# Designing a nanobody against a HicB family protein

The target is a HicB family protein from Desulfovibrionaceae. The site lies along one of its helices, where greasy side chains sit beside glutamates, and extends to nearby loops and a second helical region.

Target sequence: MKYMALLNKEKHGFGVSFPDFPDCTTFGADEEEAVDMAHEALAMFVELQLESGMDLPEPMSKQDVLDLPGTGDKKIFGVEVSDDGTDFEAVELTLHRYLLERIEQYADKYGVAPADFLAVAAREAMRKDVFKE

Starting nanobody: QVQLVESGGGLVQAGGSLRLSCAASGYISSSYRLGWFRQAPGKEREGVAAMHESYGIYLYADSVKGRFTISRDKGKNTVYLQMDSLKPEDTATYYCAAWRRIGRGELFWHWGQGTQVTVSS

This is the structural model for those sequences.
Amino acid sequence: MKYMALLNKEKHGFGVSFPDFPDCTTFGADEEEAVDMAHEALAMFVELQLESGMDLPEPMSKQDVLDLPGTGDKKIFGVEVSDDGTDFEAVELTLHRYLLERIEQYADKYGVAPADFLAVAAREAMRKDVFKE
Amino acid sequence: QVQLVESGGGLVQAGGSLRLSCAASGYISSSYRLGWFRQAPGKEREGVAAMHESYGIYLYADSVKGRFTISRDKGKNTVYLQMDSLKPEDTATYYCAAWRRIGRGELFWHWGQGTQVTVSS
């Protein structure tokens, strides 16, 4: 299923909001990161909603979103989300305790979950190809 | 082995308040979701409130938004449901649940046995 997201340029990056999920917001330092964070944020909200047996809102069409007040300065894009619980997979990691403590403190400082921090860090490392000679 | 035991149910007049408690035995890691579900006679069980604390996500059924609040006390290993402005329609058996992902598309659930809430007009 697909929900529309709004991308808004801000002083230090890009904010993302979802008209169908007013409480679901995220942010990225550039447009690419903001779009990636949008997919993850929506999937987390949808996953909890489905797991708890609560109804999902009927997705607004692109035109419905364009007709909302205050959207003229924002980019609009679609975000695909699974309704069968396959967007996420649980994995177990073993990290040195000092590194884990630093990860937890850093994530807490910026109000994000440790897994969100790790996902951002992994994307950055792959983008930079950090293991390339 | 996680076990959940609800308490705090009872009879209350419409407009009143109750606080349900769900005492957990065993470890509840940050990967768990926590929630309250209810089932009225002749109806299917429905989700009332849910939380994923490590992500800061709190959800409520439309029928209870602004009236019910889910919360957790980690020190007491207890989940609460504060119910305000109760209506006769809130009459049901309320169940506490804790669940986590255990793979792709698979969940592992722990359920309490339930506590009755009856709201009289």

Numbering runs sequentially along each chain, without an antibody scheme. All structures here are computer models, and every effect on binding is predicted from them rather than measured.

At the start, the binder's CDR2 residues Tyr55, Ile57 and Leu59 cover a patch around target Met44, Phe45 and Leu48. Binder Arg33, Trp99 and Arg101 make polar contacts with target Glu47 and Glu51. Each trial alters the running best, initially this design, and is compared with it. Substitutions are always in the binder.

## Tyr55Phe and Leu59Glu

What follows from Tyr55Phe with Leu59Glu? The design ranks worse, and no reliable pose emerges. Leu59 lies against target Phe45, Leu48, Gln49 and Met54, a largely nonpolar surface where a carboxylate is probably costly. Tyr55 also loses its hydroxyl, so either substitution could contribute.

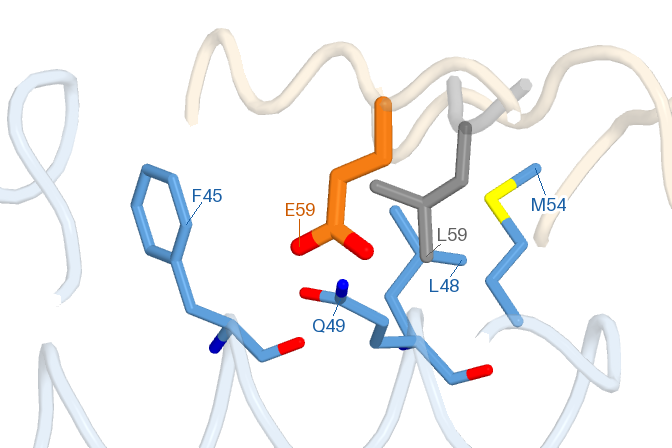
Leu59Glu beside target Phe45, Leu48, Gln49 and Met54, with the old side chain gray, the new one orange and the target blue. Only one of the repeated predictions is pictured each time, with dashes for its possible hydrogen bonds; the text counts only contacts that most of the models share.

## Trp99His and Arg101Asn

How do Trp99His and Arg101Asn fare in CDR3? They rank worse. The hydrogen bond to target Glu51 and the salt bridge to Glu47 disappear, and neither new residue holds a contact. The pose shifts, and new CDR1 hydrogen bonds apparently fail to compensate.

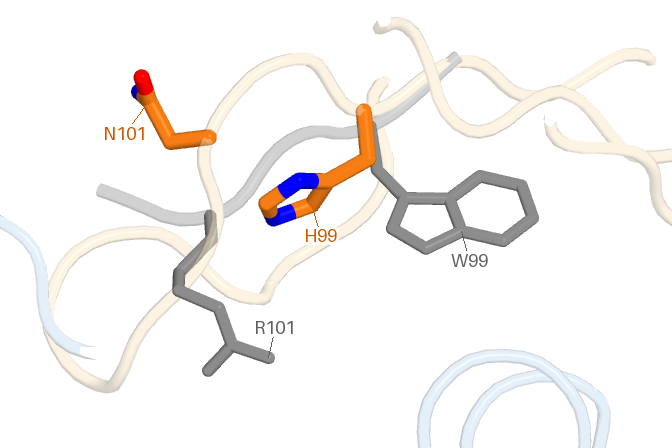
Trp99His and Arg101Asn, with the old binder laid onto the new pose.

## Tyr55Gly and Ile57Met

What about Tyr55Gly with Ile57Met? This pair ranks far worse, with no dependable pose. Glycine removes a ring that rests on target Met44 and Ala113, while flexible methionine replaces a branched contact with Met44, Phe45 and Leu48. Lost packing is a plausible cause.

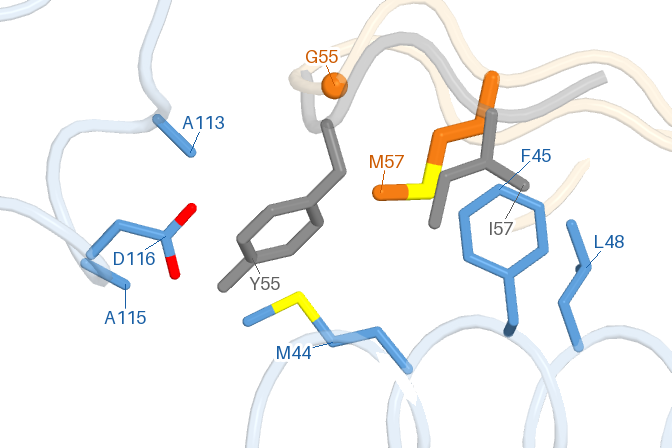
Tyr55Gly and Ile57Met laid onto the earlier pose, near target Met44, Phe45, Leu48 and Asp116.

## Ile57Leu

Does Ile57Leu change the ranking? It ranks about the same and is not kept. Leucine, similar in size and greasiness, still covers target Met44 and Phe45, though it leaves Leu48.

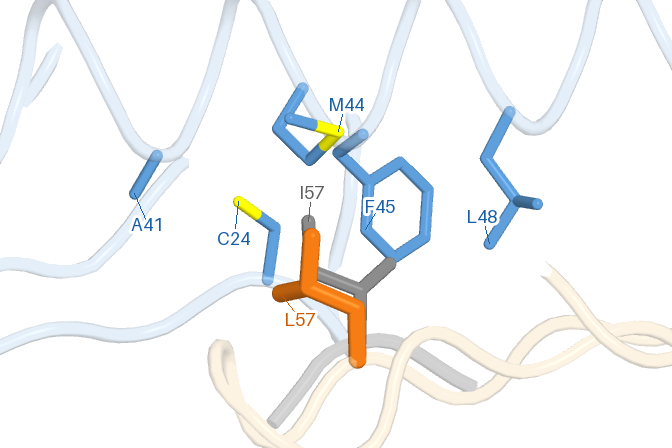
Ile57Leu near target Met44, Phe45 and Leu48, with the old binder laid onto the new pose.

## Trp99His and Gly103Val

Where does Trp99His land alongside Gly103Val? It ranks far worse, and the binder finds no convincing pose. Histidine may not reach target Glu51 as tryptophan does. Gly103 only grazes the target near Phe88, but valine could restrict the bending of CDR3.

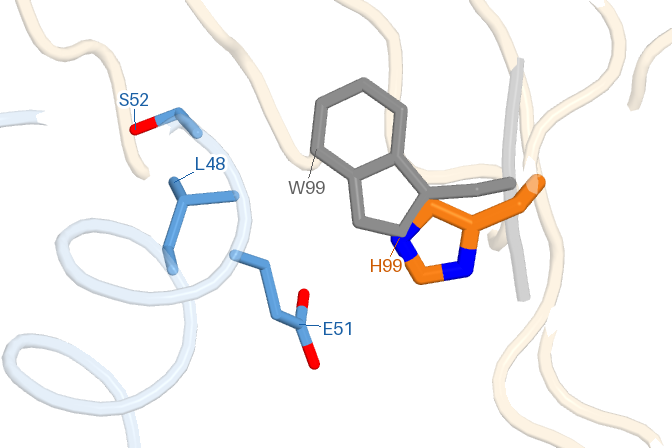
Trp99His laid onto the earlier pose, near target Leu48, Glu51 and Ser52.

## Ser29Asp and His52Glu

What do Ser29Asp and His52Glu do together? They rank far better and form the new running best. Asp29 meets target Ala113, where serine had no stable contact. Glu52 rests on target Met44, whereas histidine only brushed Leu48.

Binder Tyr27 now hydrogen-bonds to target Asp108, and binder Ser30 to Asp116 and the Ala113 backbone. Neither new acid forms a salt bridge, so the gain probably reflects a better-seated CDR1.

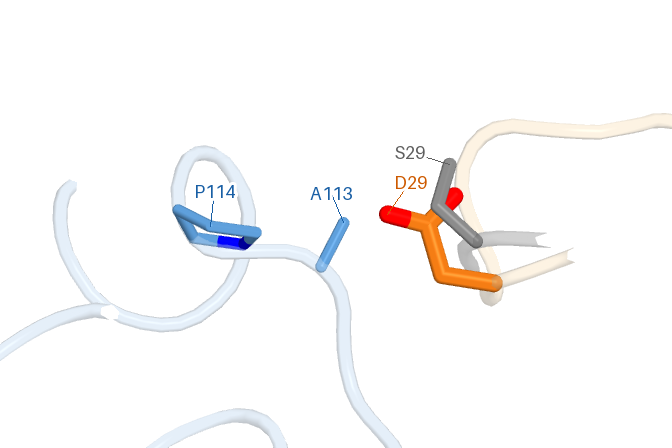
Ser29Asp near target Ala113 and Pro114, with the old binder laid onto the new pose.

## Arg33Lys and Phe108Glu

How do Arg33Lys and Phe108Glu compare? The design ranks better, and both are carried forward. Lysine preserves the salt bridges to target Glu47 and Glu51, while binder position 108 has no lasting target contact before or after. Binder Ser54 and Leu59 gain packing, but the cause of the improvement is unclear.

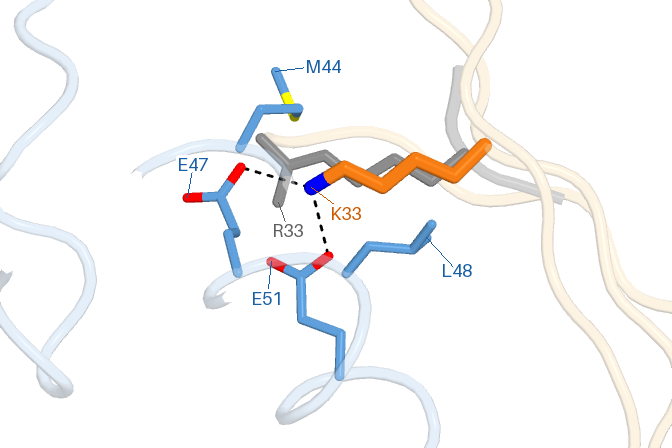
Arg33Lys among target Met44, Glu47, Leu48 and Glu51.

## Tyr27Asn and Asp29Ser

What happens in CDR1 with Tyr27Asn and Asp29Ser? The result ranks worse. Asn27 loses the hydrogen bond to target Asp108, and Ser29 leaves Val112 and Ala113. Binder Ser30, though unchanged, loses its bonds to target Gly111 and Asp116, suggesting that the loop engages as a unit.

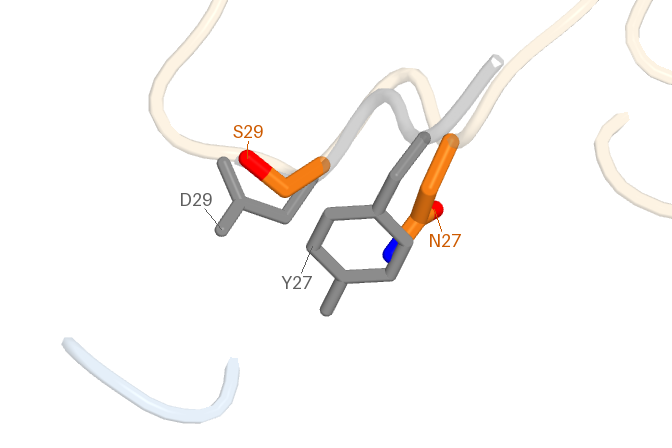
Tyr27Asn and Asp29Ser, with the old binder laid onto the new pose.

## Asp29Arg and Tyr58Arg

What is the effect of Asp29Arg with Tyr58Arg? These rank worse. Position 58 stays at the fringe, near target Asp23 and Phe45. Arg29 makes no stable contact, and binder Tyr27 and Ser30 lose hydrogen bonds, making position 29 the likelier cause despite the acidic target residues nearby.

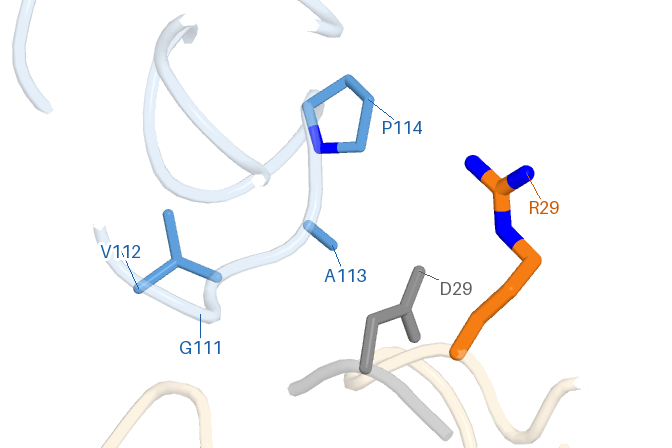
Asp29Arg beside target Gly111, Val112, Ala113 and Pro114.

## Met51Tyr and Trp99Thr

How does Met51Tyr with Trp99Thr turn out? It ranks worse. Position 51 of the binder hardly reaches target Leu48 in either form. Short Thr99 gives up tryptophan's packing on target Leu48 and its hydrogen bond to Glu51, the more visible loss.

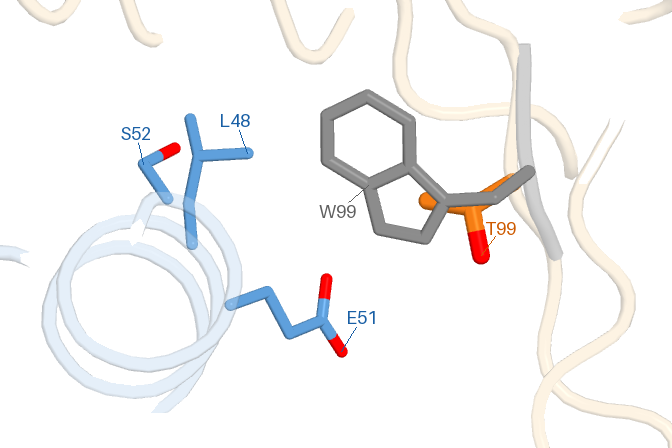
Trp99Thr near target Leu48, Glu51 and Ser52.

## Lys33Arg

Does reverting with Lys33Arg matter? The ranking holds about level, and lysine stays. Either cation pairs with target Glu47 and Glu51. This hints that Phe108Glu supplied the earlier gain, by a route the contacts do not reveal.

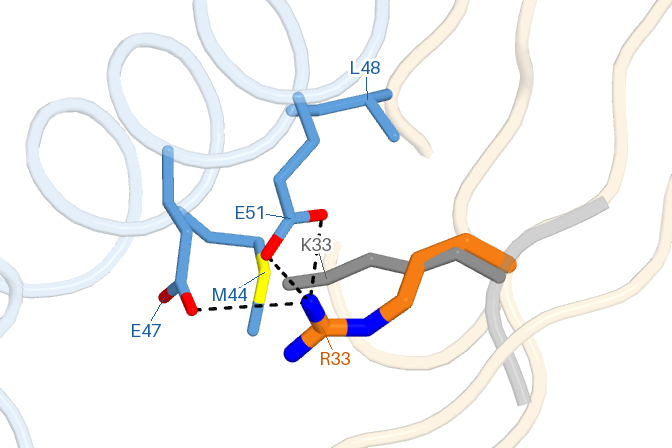
Lys33Arg among target Met44, Glu47, Leu48 and Glu51.

## Trp99Asn

What does Trp99Asn do alone? It ranks roughly even with the running best, which keeps tryptophan. Asparagine sheds the packing but retains the hydrogen bond to target Glu51. That bond, seen with neither histidine nor threonine, may matter more than bulk.

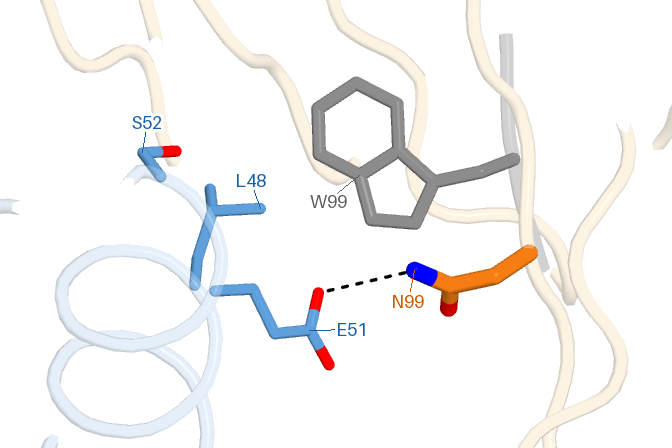
Trp99Asn near target Leu48, Glu51 and Ser52.

## Asp29Tyr and Tyr55His

Where do Asp29Tyr and Tyr55His leave the design? It ranks far worse. In the running best, Tyr55 nestles against target Met37, Glu40, Ala41 and Met44, hydrogen-bonding to Glu40 and Arg123. Histidine keeps only Met44 among these and bonds to Asp116 instead. Tyr29 holds no contact, and CDR1 again loses hydrogen bonds.

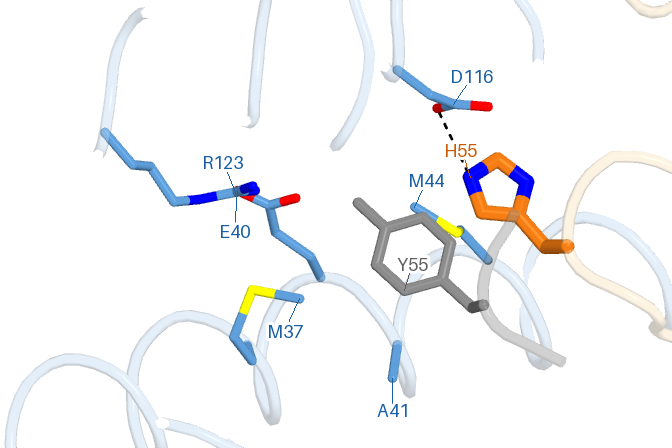
Tyr55His among target Met37, Glu40, Ala41, Met44, Asp116 and Arg123.

## Tyr55Arg and Leu59Glu

What comes of Tyr55Arg with Leu59Glu? The pair ranks far worse and yields no trustworthy pose. Both substitutions put charges where uncharged side chains cover nonpolar target surface, around Met44 and Phe45. Burying those charges is probably unfavorable, though their shares cannot be separated.

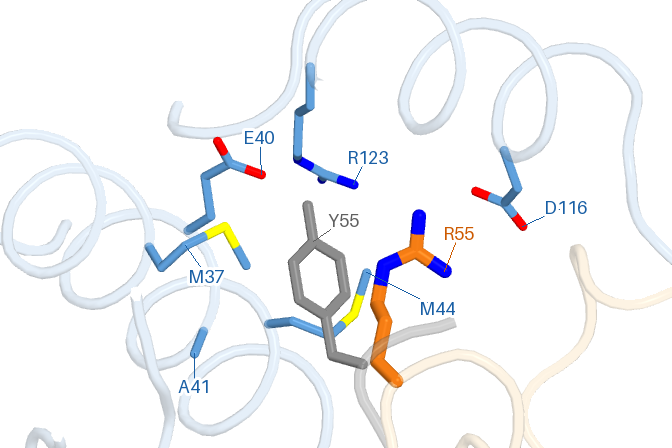
Tyr55Arg laid onto the earlier pose, near target Met37, Glu40, Met44 and Arg123.

## Asp29Ser and Glu52His

What if Asp29Ser and Glu52His restore the starting residues? The design ranks far worse. Ser29 leaves target Val112 and Ala113, His52 only skims Met44, and binder Tyr27 and Ser30 lose hydrogen bonds. This mirrors the earlier gain and supports the pair without singling out either member.

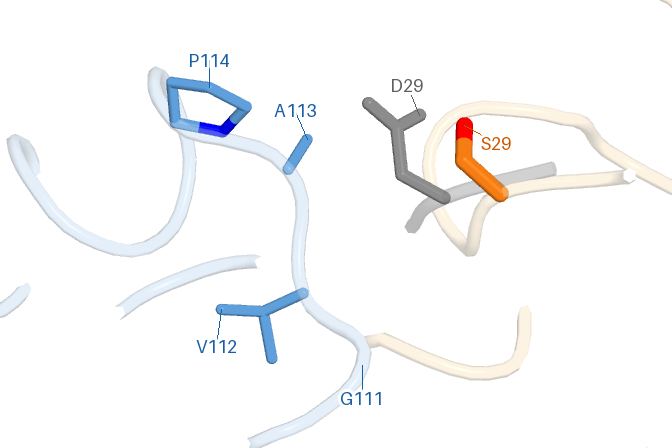
Asp29Ser beside target Gly111, Val112, Ala113 and Pro114.

## Tyr27Ala and Ser30Asp

How do Tyr27Ala and Ser30Asp perform? They rank worse. Alanine cannot hydrogen-bond to target Asp108. Asp30 forfeits serine's bonds to target Gly111, Ala113 and Asp116, and brings a negative charge close to Asp116, which likely repels it.

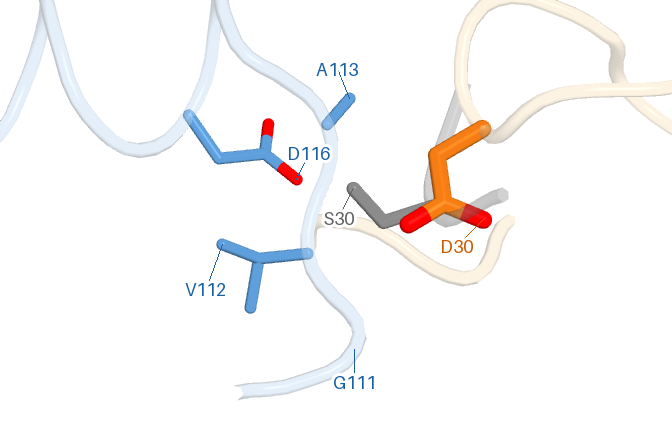
Ser30Asp near target Gly111, Val112, Ala113 and Asp116.

## Tyr55His

What does Tyr55His do by itself? It ranks worse. Histidine again trades the niche by target Met37, Glu40 and Ala41 for Asp116. The pose shifts and CDR1 loses contacts even with Asp29 present, so Tyr55 seems to help position the whole binder. The larger drop with Asp29Tyr suggests that substitution carries its own cost.

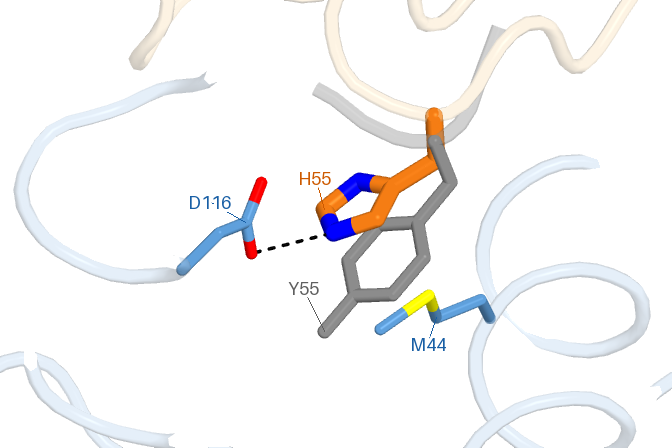
Tyr55His near target Met44 and Asp116, with the old binder laid onto the new pose.

## Ile57Leu, revisited

How does Ile57Leu fare in the present background? It ranks better and becomes the running best. As before, leucine covers target Met44 and Phe45 and leaves Leu48, so the contacts do not explain the difference. The intervening substitutions may have changed which shape fits.

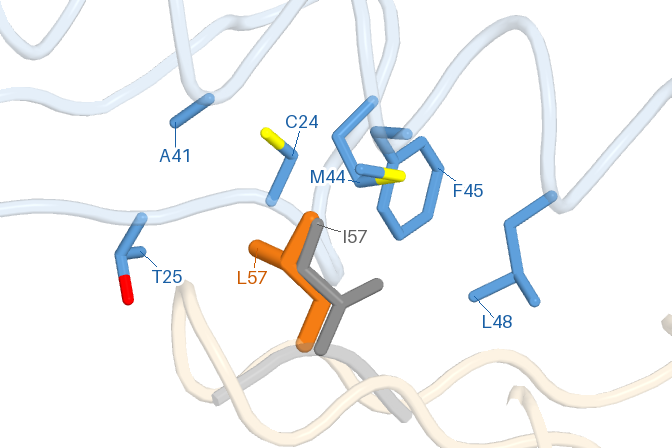
Ile57Leu near target Ala41, Met44, Phe45 and Leu48.

## The resulting design

The overall best carries Ser29Asp, Arg33Lys, His52Glu, Ile57Leu and Phe108Glu. It ranks far better than the start, and its interface is predicted with confidence.

Final nanobody: QVQLVESGGGLVQAGGSLRLSCAASGYIDSSYKLGWFRQAPGKEREGVAAMEESYGLYLYADSVKGRFTISRDKGKNTVYLQMDSLKPEDTATYYCAAWRRIGRGELEWHWGQGTQVTVSS

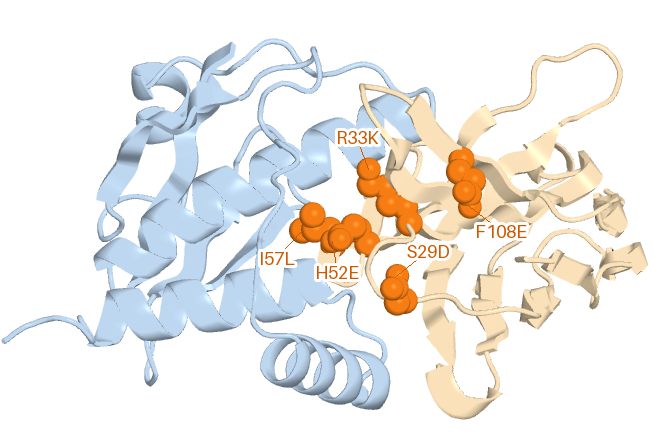
The final complex, with the target pale blue, the binder pale orange and side chains that differ from the start as orange spheres.

## What the target wants from a binder

The predictions favor uncharged cover for the target's greasy patch: binder Tyr55 by Met37, Glu40 and Met44, Leu57 on Met44 and Phe45, and Leu59 on Phe45, Leu48 and Met54.

For target Glu47 and Glu51, they favor lysine or arginine at binder position 33, Arg101, and a side chain at 99 that donates a hydrogen bond to Glu51, such as tryptophan or asparagine.

They also favor Asp29 with Glu52, a pairing that lets binder Tyr27 and Ser30 hydrogen-bond along the target from Asp108 to Asp116. Binder Glu108 may help indirectly.

The models argue against replacing Tyr55 or Asp29, placing charge on the greasy patch, putting an acid beside target Asp116, and losing the polar contacts of CDR3, although much of this evidence comes from paired substitutions.